# A minibinder against a HepT-like ribonuclease domain

An arginine, with a long aliphatic stem and a charged tip, offers a binder both packing and a salt bridge at this site. Around it lie helices bearing lysines and isoleucines, and a threonine-rich loop. The target is a HepT-like ribonuclease domain-containing protein from Rhodocyclales, and the binder has 93 residues. All structures here are predicted, and the binding verdicts are computed from their interfaces rather than measured.

Target sequence: MTENLRIIHKKLGYLARMQTDLQHSIGKMASPLRKIQLGDIAGMTPDERETVSAFTTRFATYQEQIGKTMRSIAIEEESATTPFGAILALMEKLGILDSGEKWKELRELRNLVSHEYEDDPDELFQVLNKLVENAPYLTAIHERIQDFVTQAYPAAS

Starting binder: RYRARRLTEEDAEEGFRLVKRHLGFDREQVLGLIALEDEDKESYAFIVVVREDDMTLIFIIFVDEDGEVRLALVDEDELFEFAERNGIELRRR

Modelled complex:
Amino acid sequence: MTENLRIIHKKLGYLARMQTDLQHSIGKMASPLRKIQLGDIAGMTPDERETVSAFTTRFATYQEQIGKTMRSIAIEEESATTPFGAILALMEKLGILDSGEKWKELRELRNLVSHEYEDDPDELFQVLNKLVENAPYLTAIHERIQDFVTQAYPAAS
Amino acid sequence: RYRARRLTEEDAEEGFRLVKRHLGFDREQVLGLIALEDEDKESYAFIVVVREDDMTLIFIIFVDEDGEVRLALVDEDELFEFAERNGIELRRR
Repeated sequence: MTENLRIIHKKLGYLARMQTDLQHSIGKMASPLRKIQLGDIAGMTPDERETVSAFTTRFATYQEQIGKTMRSIAIEEESATTPFGAILALMEKLGILDSGEKWKELRELRNLVSHEYEDDPDELFQVLNKLVENAPYLTAIHERIQDFVTQAYPAAS
Repeated sequence: RYRARRLTEEDAEEGFRLVKRHLGFDREQVLGLIALEDEDKESYAFIVVVREDDMTLIFIIFVDEDGEVRLALVDEDELFEFAERNGIELRRR
């Protein structure tokens, strides 16, 4: 087993834990999202603020690790390792991604939350809600990566 | 069984050449370079830290006895696990 294959399998382990943690955060988002939607930022509890922070961090970390795993697959396929757009194109060809454009859109959305638009609850709600709605898209990519790795890189034993 | 060795000018030029040829990064993007040698074979490797936009990436470039190149993209923990398996001392930063 190459060192890169060892790393791909280790990254799949990270992704499984990250998926679990992200789903936990999503399950807690209903109350803070409702308060943000109503413009009631002052009514958010410290626990609710922590929930929003954990959700955005977990979403970003999960997406970033998926991206790194896709680059490791490109390496194993002996394809271009840079720029990242070439990696996205390869993942579409391999059936791992439906659309590299949607991947980029989600990355841009999560970056907007990192800037903390505290003075615009309507925009904050729209961004957070779209991230929650699109978390299954990341999960689907993760699952296709697992399927691809299982079929393309069977364990030697 | 890789061991770190002192980075000579020749090692540095070889490392930059491999980075450009196999990873596609210019030498100005290289933030760090460690030369490794296999104690028992004419195999060698480089640990390479590069900047791509706002990200820092760590690669290991392996060159076997026949000159065939293999690559791995690692995170910091994966790098230190690799180093530990090989008895290589690395400083955390």

Substitutions always refer to the binder, and each trial builds on the running best, initially the starting design.

## Trial 1: R1S

The binder's Arg1 lies in a loop and makes no lasting target contact. The predicted effect of R1S on binding is neutral. Ser1 makes no contact either, which probably explains the indifference, and the starting design stays.

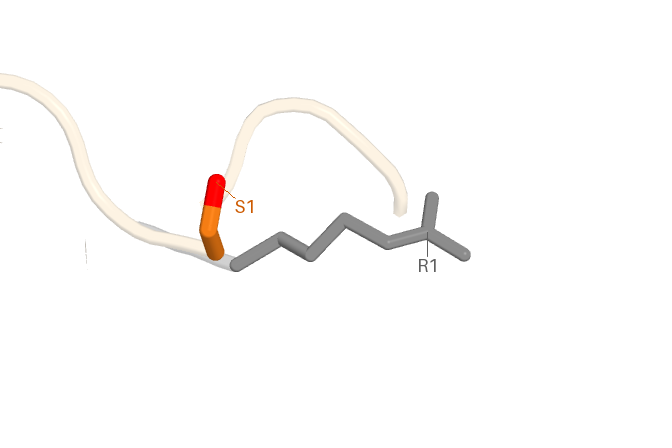
R1S, with no target residue near enough to draw; close-ups show old side chains gray, new ones orange and target residues blue. Each close-up shows one of several predicted models, with close polar atoms joined by dashes; the description keeps to bonds found in a majority of the models.

## Trial 2: D75S, E78Q, E81R

The binder's loop residue Asp75 grazes target Lys11 and Tyr14. On its second helix, Glu78 packs against target Ile7 and Lys10, salt-bridges Lys11 and hydrogen-bonds to Tyr14, while Glu81 pairs with Lys10.

The computation places this variant far below the running best, with no reliable pose. Removing three carboxylates and adding an arginine plausibly spoils the match to the target's lysines.

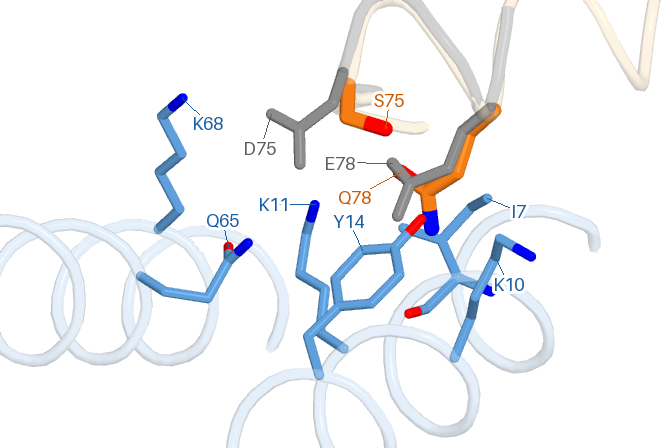
E78Q and D75S on the earlier pose, near target Lys10, Lys11, Tyr14 and Lys68.

## Trial 3: G24E, E52F, E78D

Binder Gly24 brushes target Thr82. Glu52, on the third strand, salt-bridges target Arg71 and hydrogen-bonds to Thr82, and Glu78 reaches Lys11 and Tyr14.

Predicted binding is sharply down, and the complex is uncertain. Phenylalanine cannot replace those polar bonds and aspartate has less reach, but the damage cannot be apportioned.

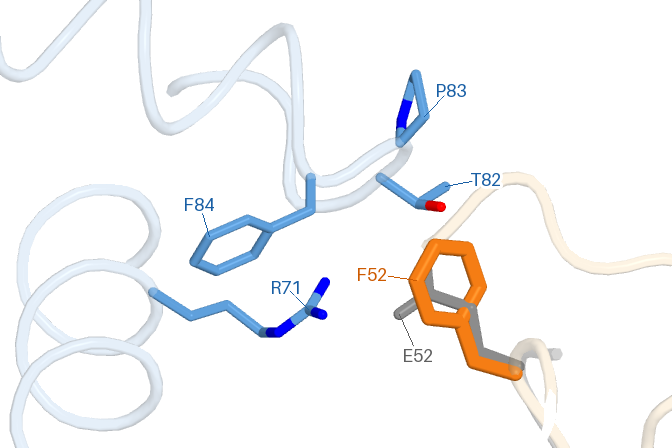
E52F on the earlier pose, near target Arg71, Thr82 and Phe84.

## Trial 4: E78G, E81L

These two binder glutamates pair with target Lys11 and Lys10, respectively. The model's verdict is a severely impaired binder that finds no convincing position. Neither glycine nor leucine can form a salt bridge, and glycine may also loosen the helix.

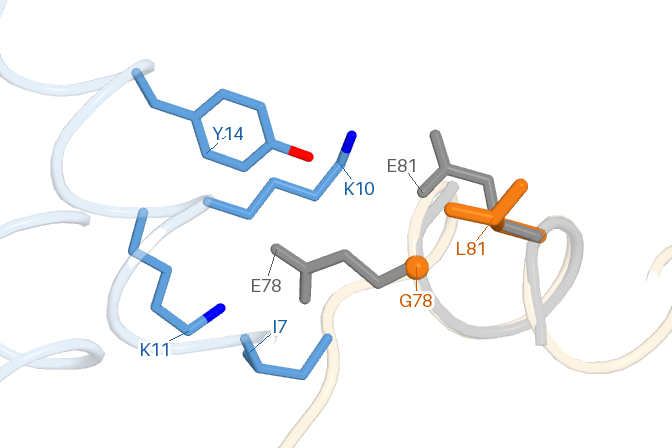
E78G and E81L on the earlier pose, near target Ile7, Lys10, Lys11 and Tyr14.

## Trial 5: E78S

Binder Glu78, which touches target Ile7, Lys10, Lys11 and Tyr14, changes alone. Modelled recognition is much poorer, with no dependable docking. This one substitution suffices to unsettle the complex, presumably because serine lacks both the charge and the length of glutamate.

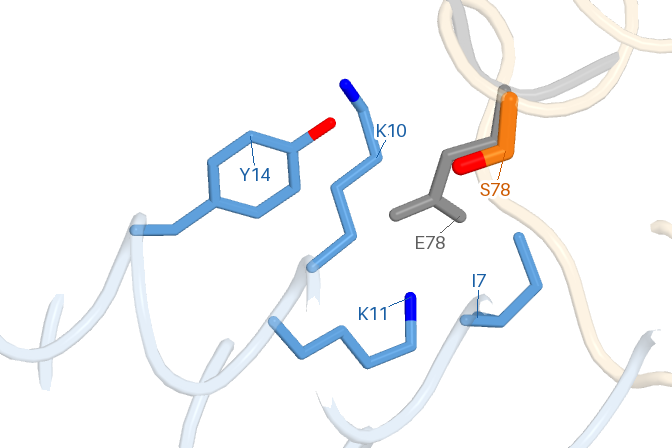
E78S on the earlier pose, near target Ile7, Lys10, Lys11 and Tyr14.

## Trial 6: L57F, L73R, E81D

Binder Leu57 grazes target Arg71. Leu73, on the fifth strand, rests against Lys68 and Arg71, and Glu81 pairs with Lys10.

Recognition is predicted to be far poorer than in the running best, and the pose is unresolved. An arginine facing two basic residues may be repelled, although the other substitutions could contribute.

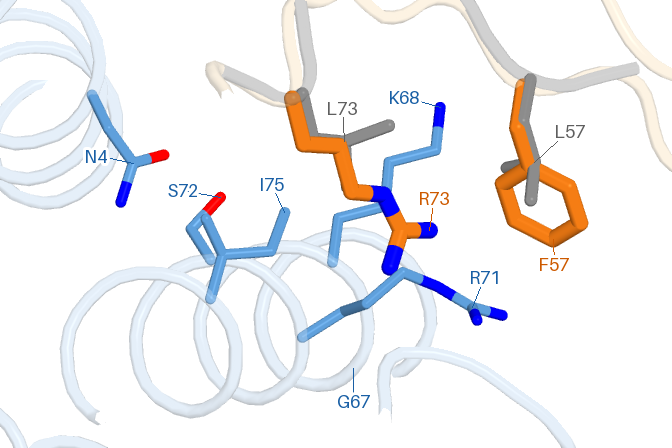
L73R and L57F on the earlier pose, near target Lys68, Arg71 and Ile75.

## Trial 7: M55V, R70S, L71S

Binder Met55 lightly touches target Glu64, Arg71 and Arg107, while binder Arg70 and Leu71 lie against target Thr2 and Ile75, respectively.

The computed effect is strongly unfavorable, leaving no trustworthy pose. All three side chains shrink, so lost packing is a reasonable guess.

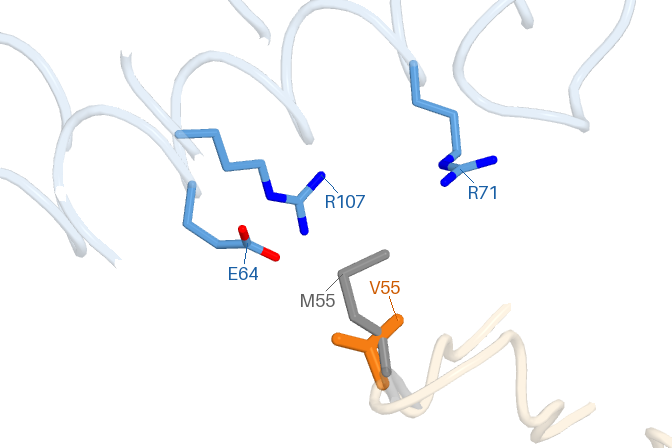
M55V on the earlier pose, near target Glu64, Arg71 and Arg107.

## Trial 8: F62H, R85Q

Both binder residues meet target Glu3, Phe62 by packing and Arg85 through a salt bridge. Arg85 also sits near the like-charged target Arg6.

The prediction puts this pair well below the running best, without a settled pose. Any relief of repulsion from Arg6 seems outweighed by weaker partners for Glu3.

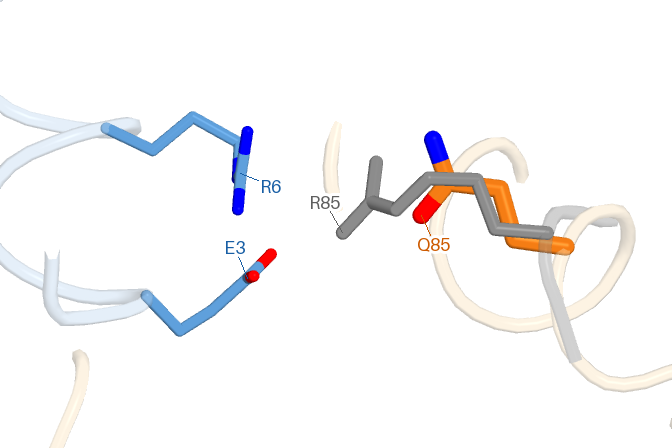
R85Q on the earlier pose, near target Glu3 and Arg6.

## Trial 9: L57I

Leu57, on the binder's fourth strand, only just reaches target Arg71. The computed call for L57I is that binding is down. Ile57 makes the same glancing touch, and binder Leu73 even gains packing on target Ile75, so the contacts do not explain the decline.

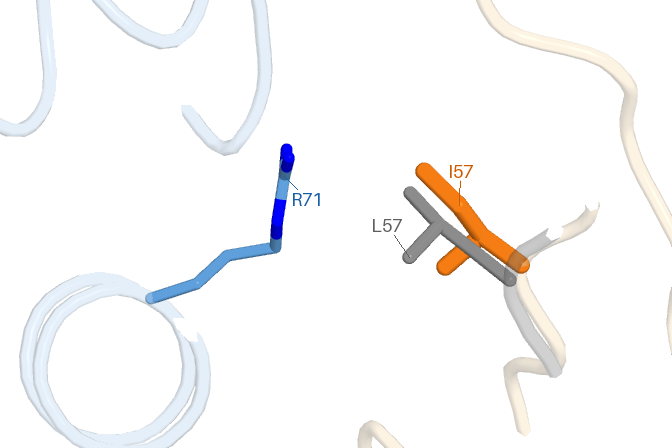
L57I beside target Arg71.

## Trial 10: E52V, L73E, F82I

Binder Glu52 bonds to target Arg71 and Thr82, Leu73 packs against Lys68 and Arg71, and Phe82 against Glu3. The predicted verdict is an impaired binder.

Val52 loses contact, while Glu73 takes over the bridge to Arg71 and makes a backbone hydrogen bond to Lys11. Ile82 touches Glu3 and Ile7, and binder Asn86 bonds to Glu3. These gains apparently fail to offset the losses, which include the bridge from binder Glu78 to Lys11.

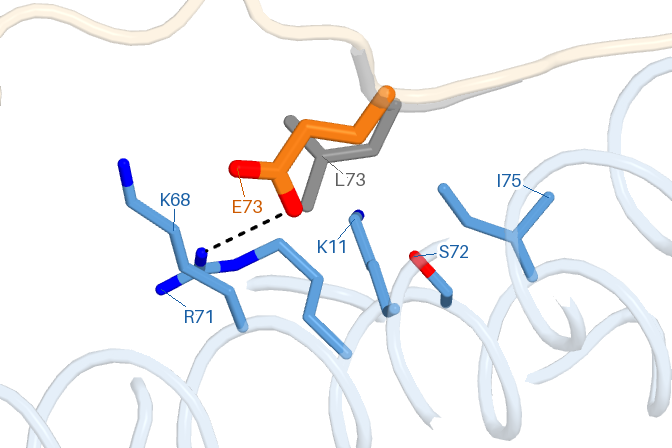
L73E near target Lys11, Lys68 and Arg71.

## Trial 11: V74A

Val74, on the binder's fifth strand, packs against target Ile7. With V74A, modelled recognition is better, and the variant becomes the running best.

Ala74 only grazes Ile7, and packing is lost between binder Leu71 and target Ile75 and between binder Glu78 and target Lys10. However, the backbone of binder Leu73 now hydrogen-bonds to target Asn4. The smaller side chain may let the strand settle close enough to make that bond.

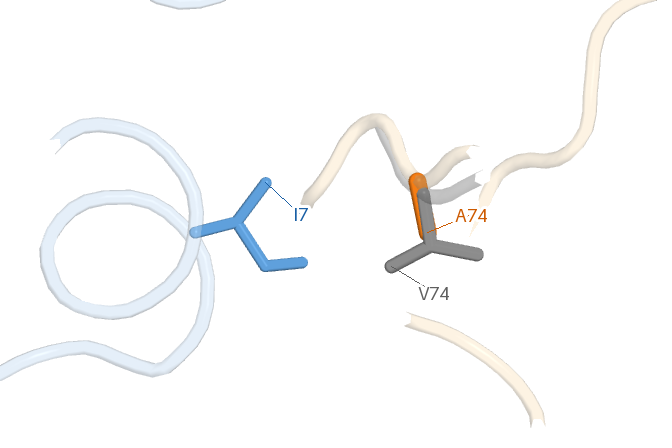
V74A beside target Ile7.

## Trial 12: Y44R, F82W

Binder Tyr44 has no regular target contact, and Phe82 lies against target Glu3. Predicted recognition improves over the running best, and both substitutions carry forward.

Arg44 stays out of the interface, Trp82 keeps the Glu3 contact, and binder Leu73 picks up packing on target Lys68. The larger ring may cover Glu3 better, but neither substitution is tested alone.

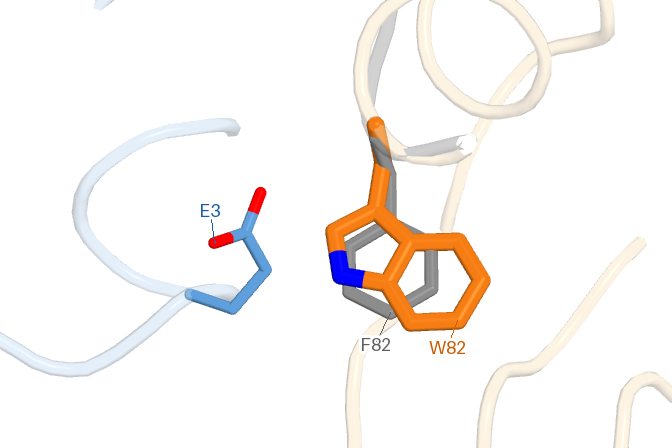
F82W beside target Glu3.

## Trial 13: L57V, F59M, L73M

Binder Leu57, Phe59 and Leu73 now all pack against target Arg71. Phe59 also meets Ile75, and Leu73 meets Lys68 and Asn4. The predicted effect is highly unfavorable.

Met73 preserves its contacts, but Val57 and Met59 both leave Arg71, and binder Glu52 loses its bond to target Thr82. Stripping hydrophobic cover from the arginine's stem is a likely cause.

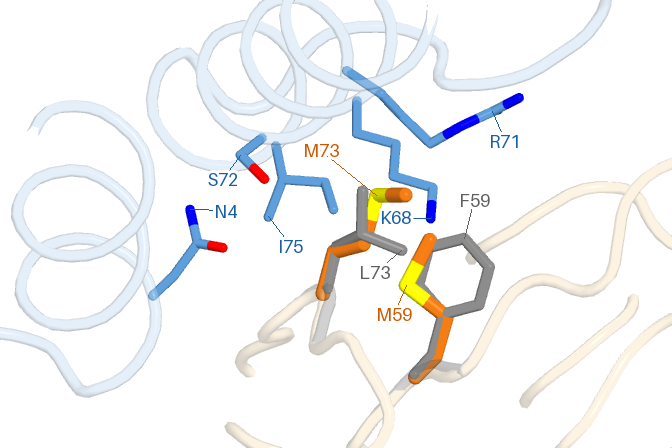
L73M and F59M near target Lys68, Arg71 and Ile75.

## Trial 14: A72V, A74G, E81D

Binder Ala72 sits against target Asn4, Ala74 skims Ile7, and Glu81 bridges to Lys10. The model ranks this variant far beneath the running best.

Val72 meets Glu3 and Ile7 instead, Gly74 loses contact, and Asp81 keeps its bridge. Binder Asp54 and Leu57 gain contacts with target Arg110 and Lys68, but the backbone bond to Asn4 disappears, as does binder Phe62's packing on Glu3. The strand may have been displaced.

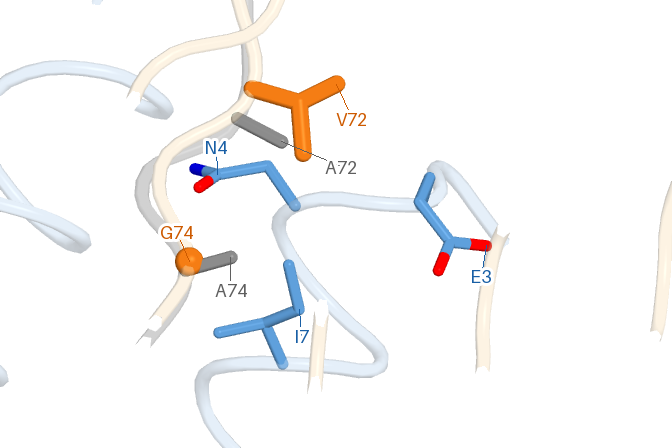
A72V and A74G near target Glu3, Asn4 and Ile7.

## Trial 15: F16Y, A72V, E78D

Binder Phe16 makes no sustained target contact, Ala72 touches target Asn4, and Glu78 lies across Ile7, Lys11 and Tyr14. Expected binding falls steeply.

Tyr16 remains uninvolved, and Val72 touches Glu3 and Asn4. Asp78 keeps Ile7 but abandons Lys11 and Tyr14 for Lys10. The Asn4 backbone bond and Phe62's packing vanish again, suggesting that valine crowds position 72, though the shorter acid may also matter.

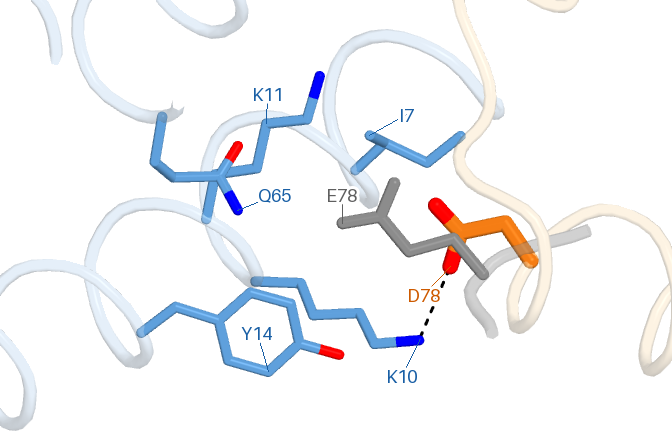
E78D near target Ile7, Lys10, Lys11 and Tyr14.

## Trial 16: E9P, L73A, I88V

Binder Glu9 and Ile88 have no consistent target contacts. Leu73 packs against target Lys68 and Arg71 while its backbone bonds to Asn4. The computed verdict is an improved binder, and all three substitutions carry forward.

Ala73 gives up the packing but keeps the hydrogen bond, so a large side chain appears dispensable here. Pro9 and Val88 do not engage the target, and the contacts leave the gain unexplained.

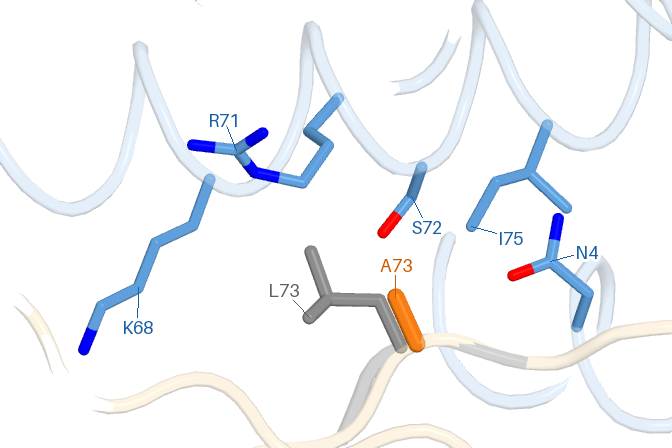
L73A near target Asn4, Lys68 and Arg71.

## Trial 17: F25K, L71F, E78D

Binder Phe25 rests on target Thr82, Leu71 on Ile75, and Glu78 on Ile7, Lys11 and Tyr14. Predicted recognition is much poorer.

Lys25 still touches Thr82, and Phe71 extends its packing to Thr81. Asp78 bridges both Lys10 and Lys11 but no longer packs on Lys11 or Tyr14. Binder Leu23's backbone bond moves from Thr81 to Thr82, and Glu52 loses its Thr82 bond. Extra charge pairing seemingly cannot make up for the altered fit.

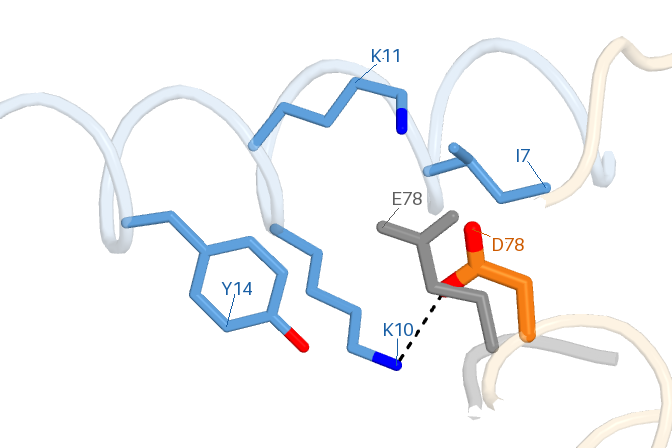
E78D near target Ile7, Lys10, Lys11 and Tyr14.

## The final design

The best design comes from trial 16 and carries E9P, Y44R, L73A, V74A, F82W and I88V. It ranks far above the start in predicted binding, with a confidently modelled interface.

Final binder: RYRARRLTPEDAEEGFRLVKRHLGFDREQVLGLIALEDEDKESRAFIVVVREDDMTLIFIIFVDEDGEVRLAAADEDELFEWAERNGVELRRR

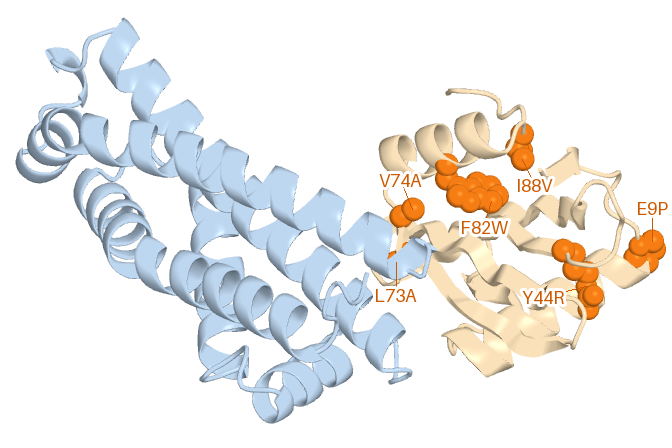
The final complex, with the target pale blue, the binder pale orange and substituted side chains as orange spheres.

## What this target wants

The predictions favor acids opposite the target's lysines: binder Asp75 for Lys11 and Lys68, Glu81 for Lys10, and especially Glu78, whose length lets it pair with Lys11 while packing on Ile7 and Tyr14. Every variant replacing Glu78 fares far worse, though only serine is tested alone.

Target Arg71 appears best served by binder Glu52 at its tip and Leu57 and Phe59 packed alongside. Binder Leu71 and Phe59 cover target Ile75, while Leu23, Phe25 and Glu52 hold the threonine loop. Around target Glu3, the models favor binder aromatics at 62 and 82 and an arginine at 85.

At binder positions 72 to 74 they favor alanines, with the backbone bonded to target Asn4, although only V74A is shown to help by itself. They argue against shortening Glu78, adding bulk at 72, facing the basic residues with positive charge, and thinning the packing around Arg71.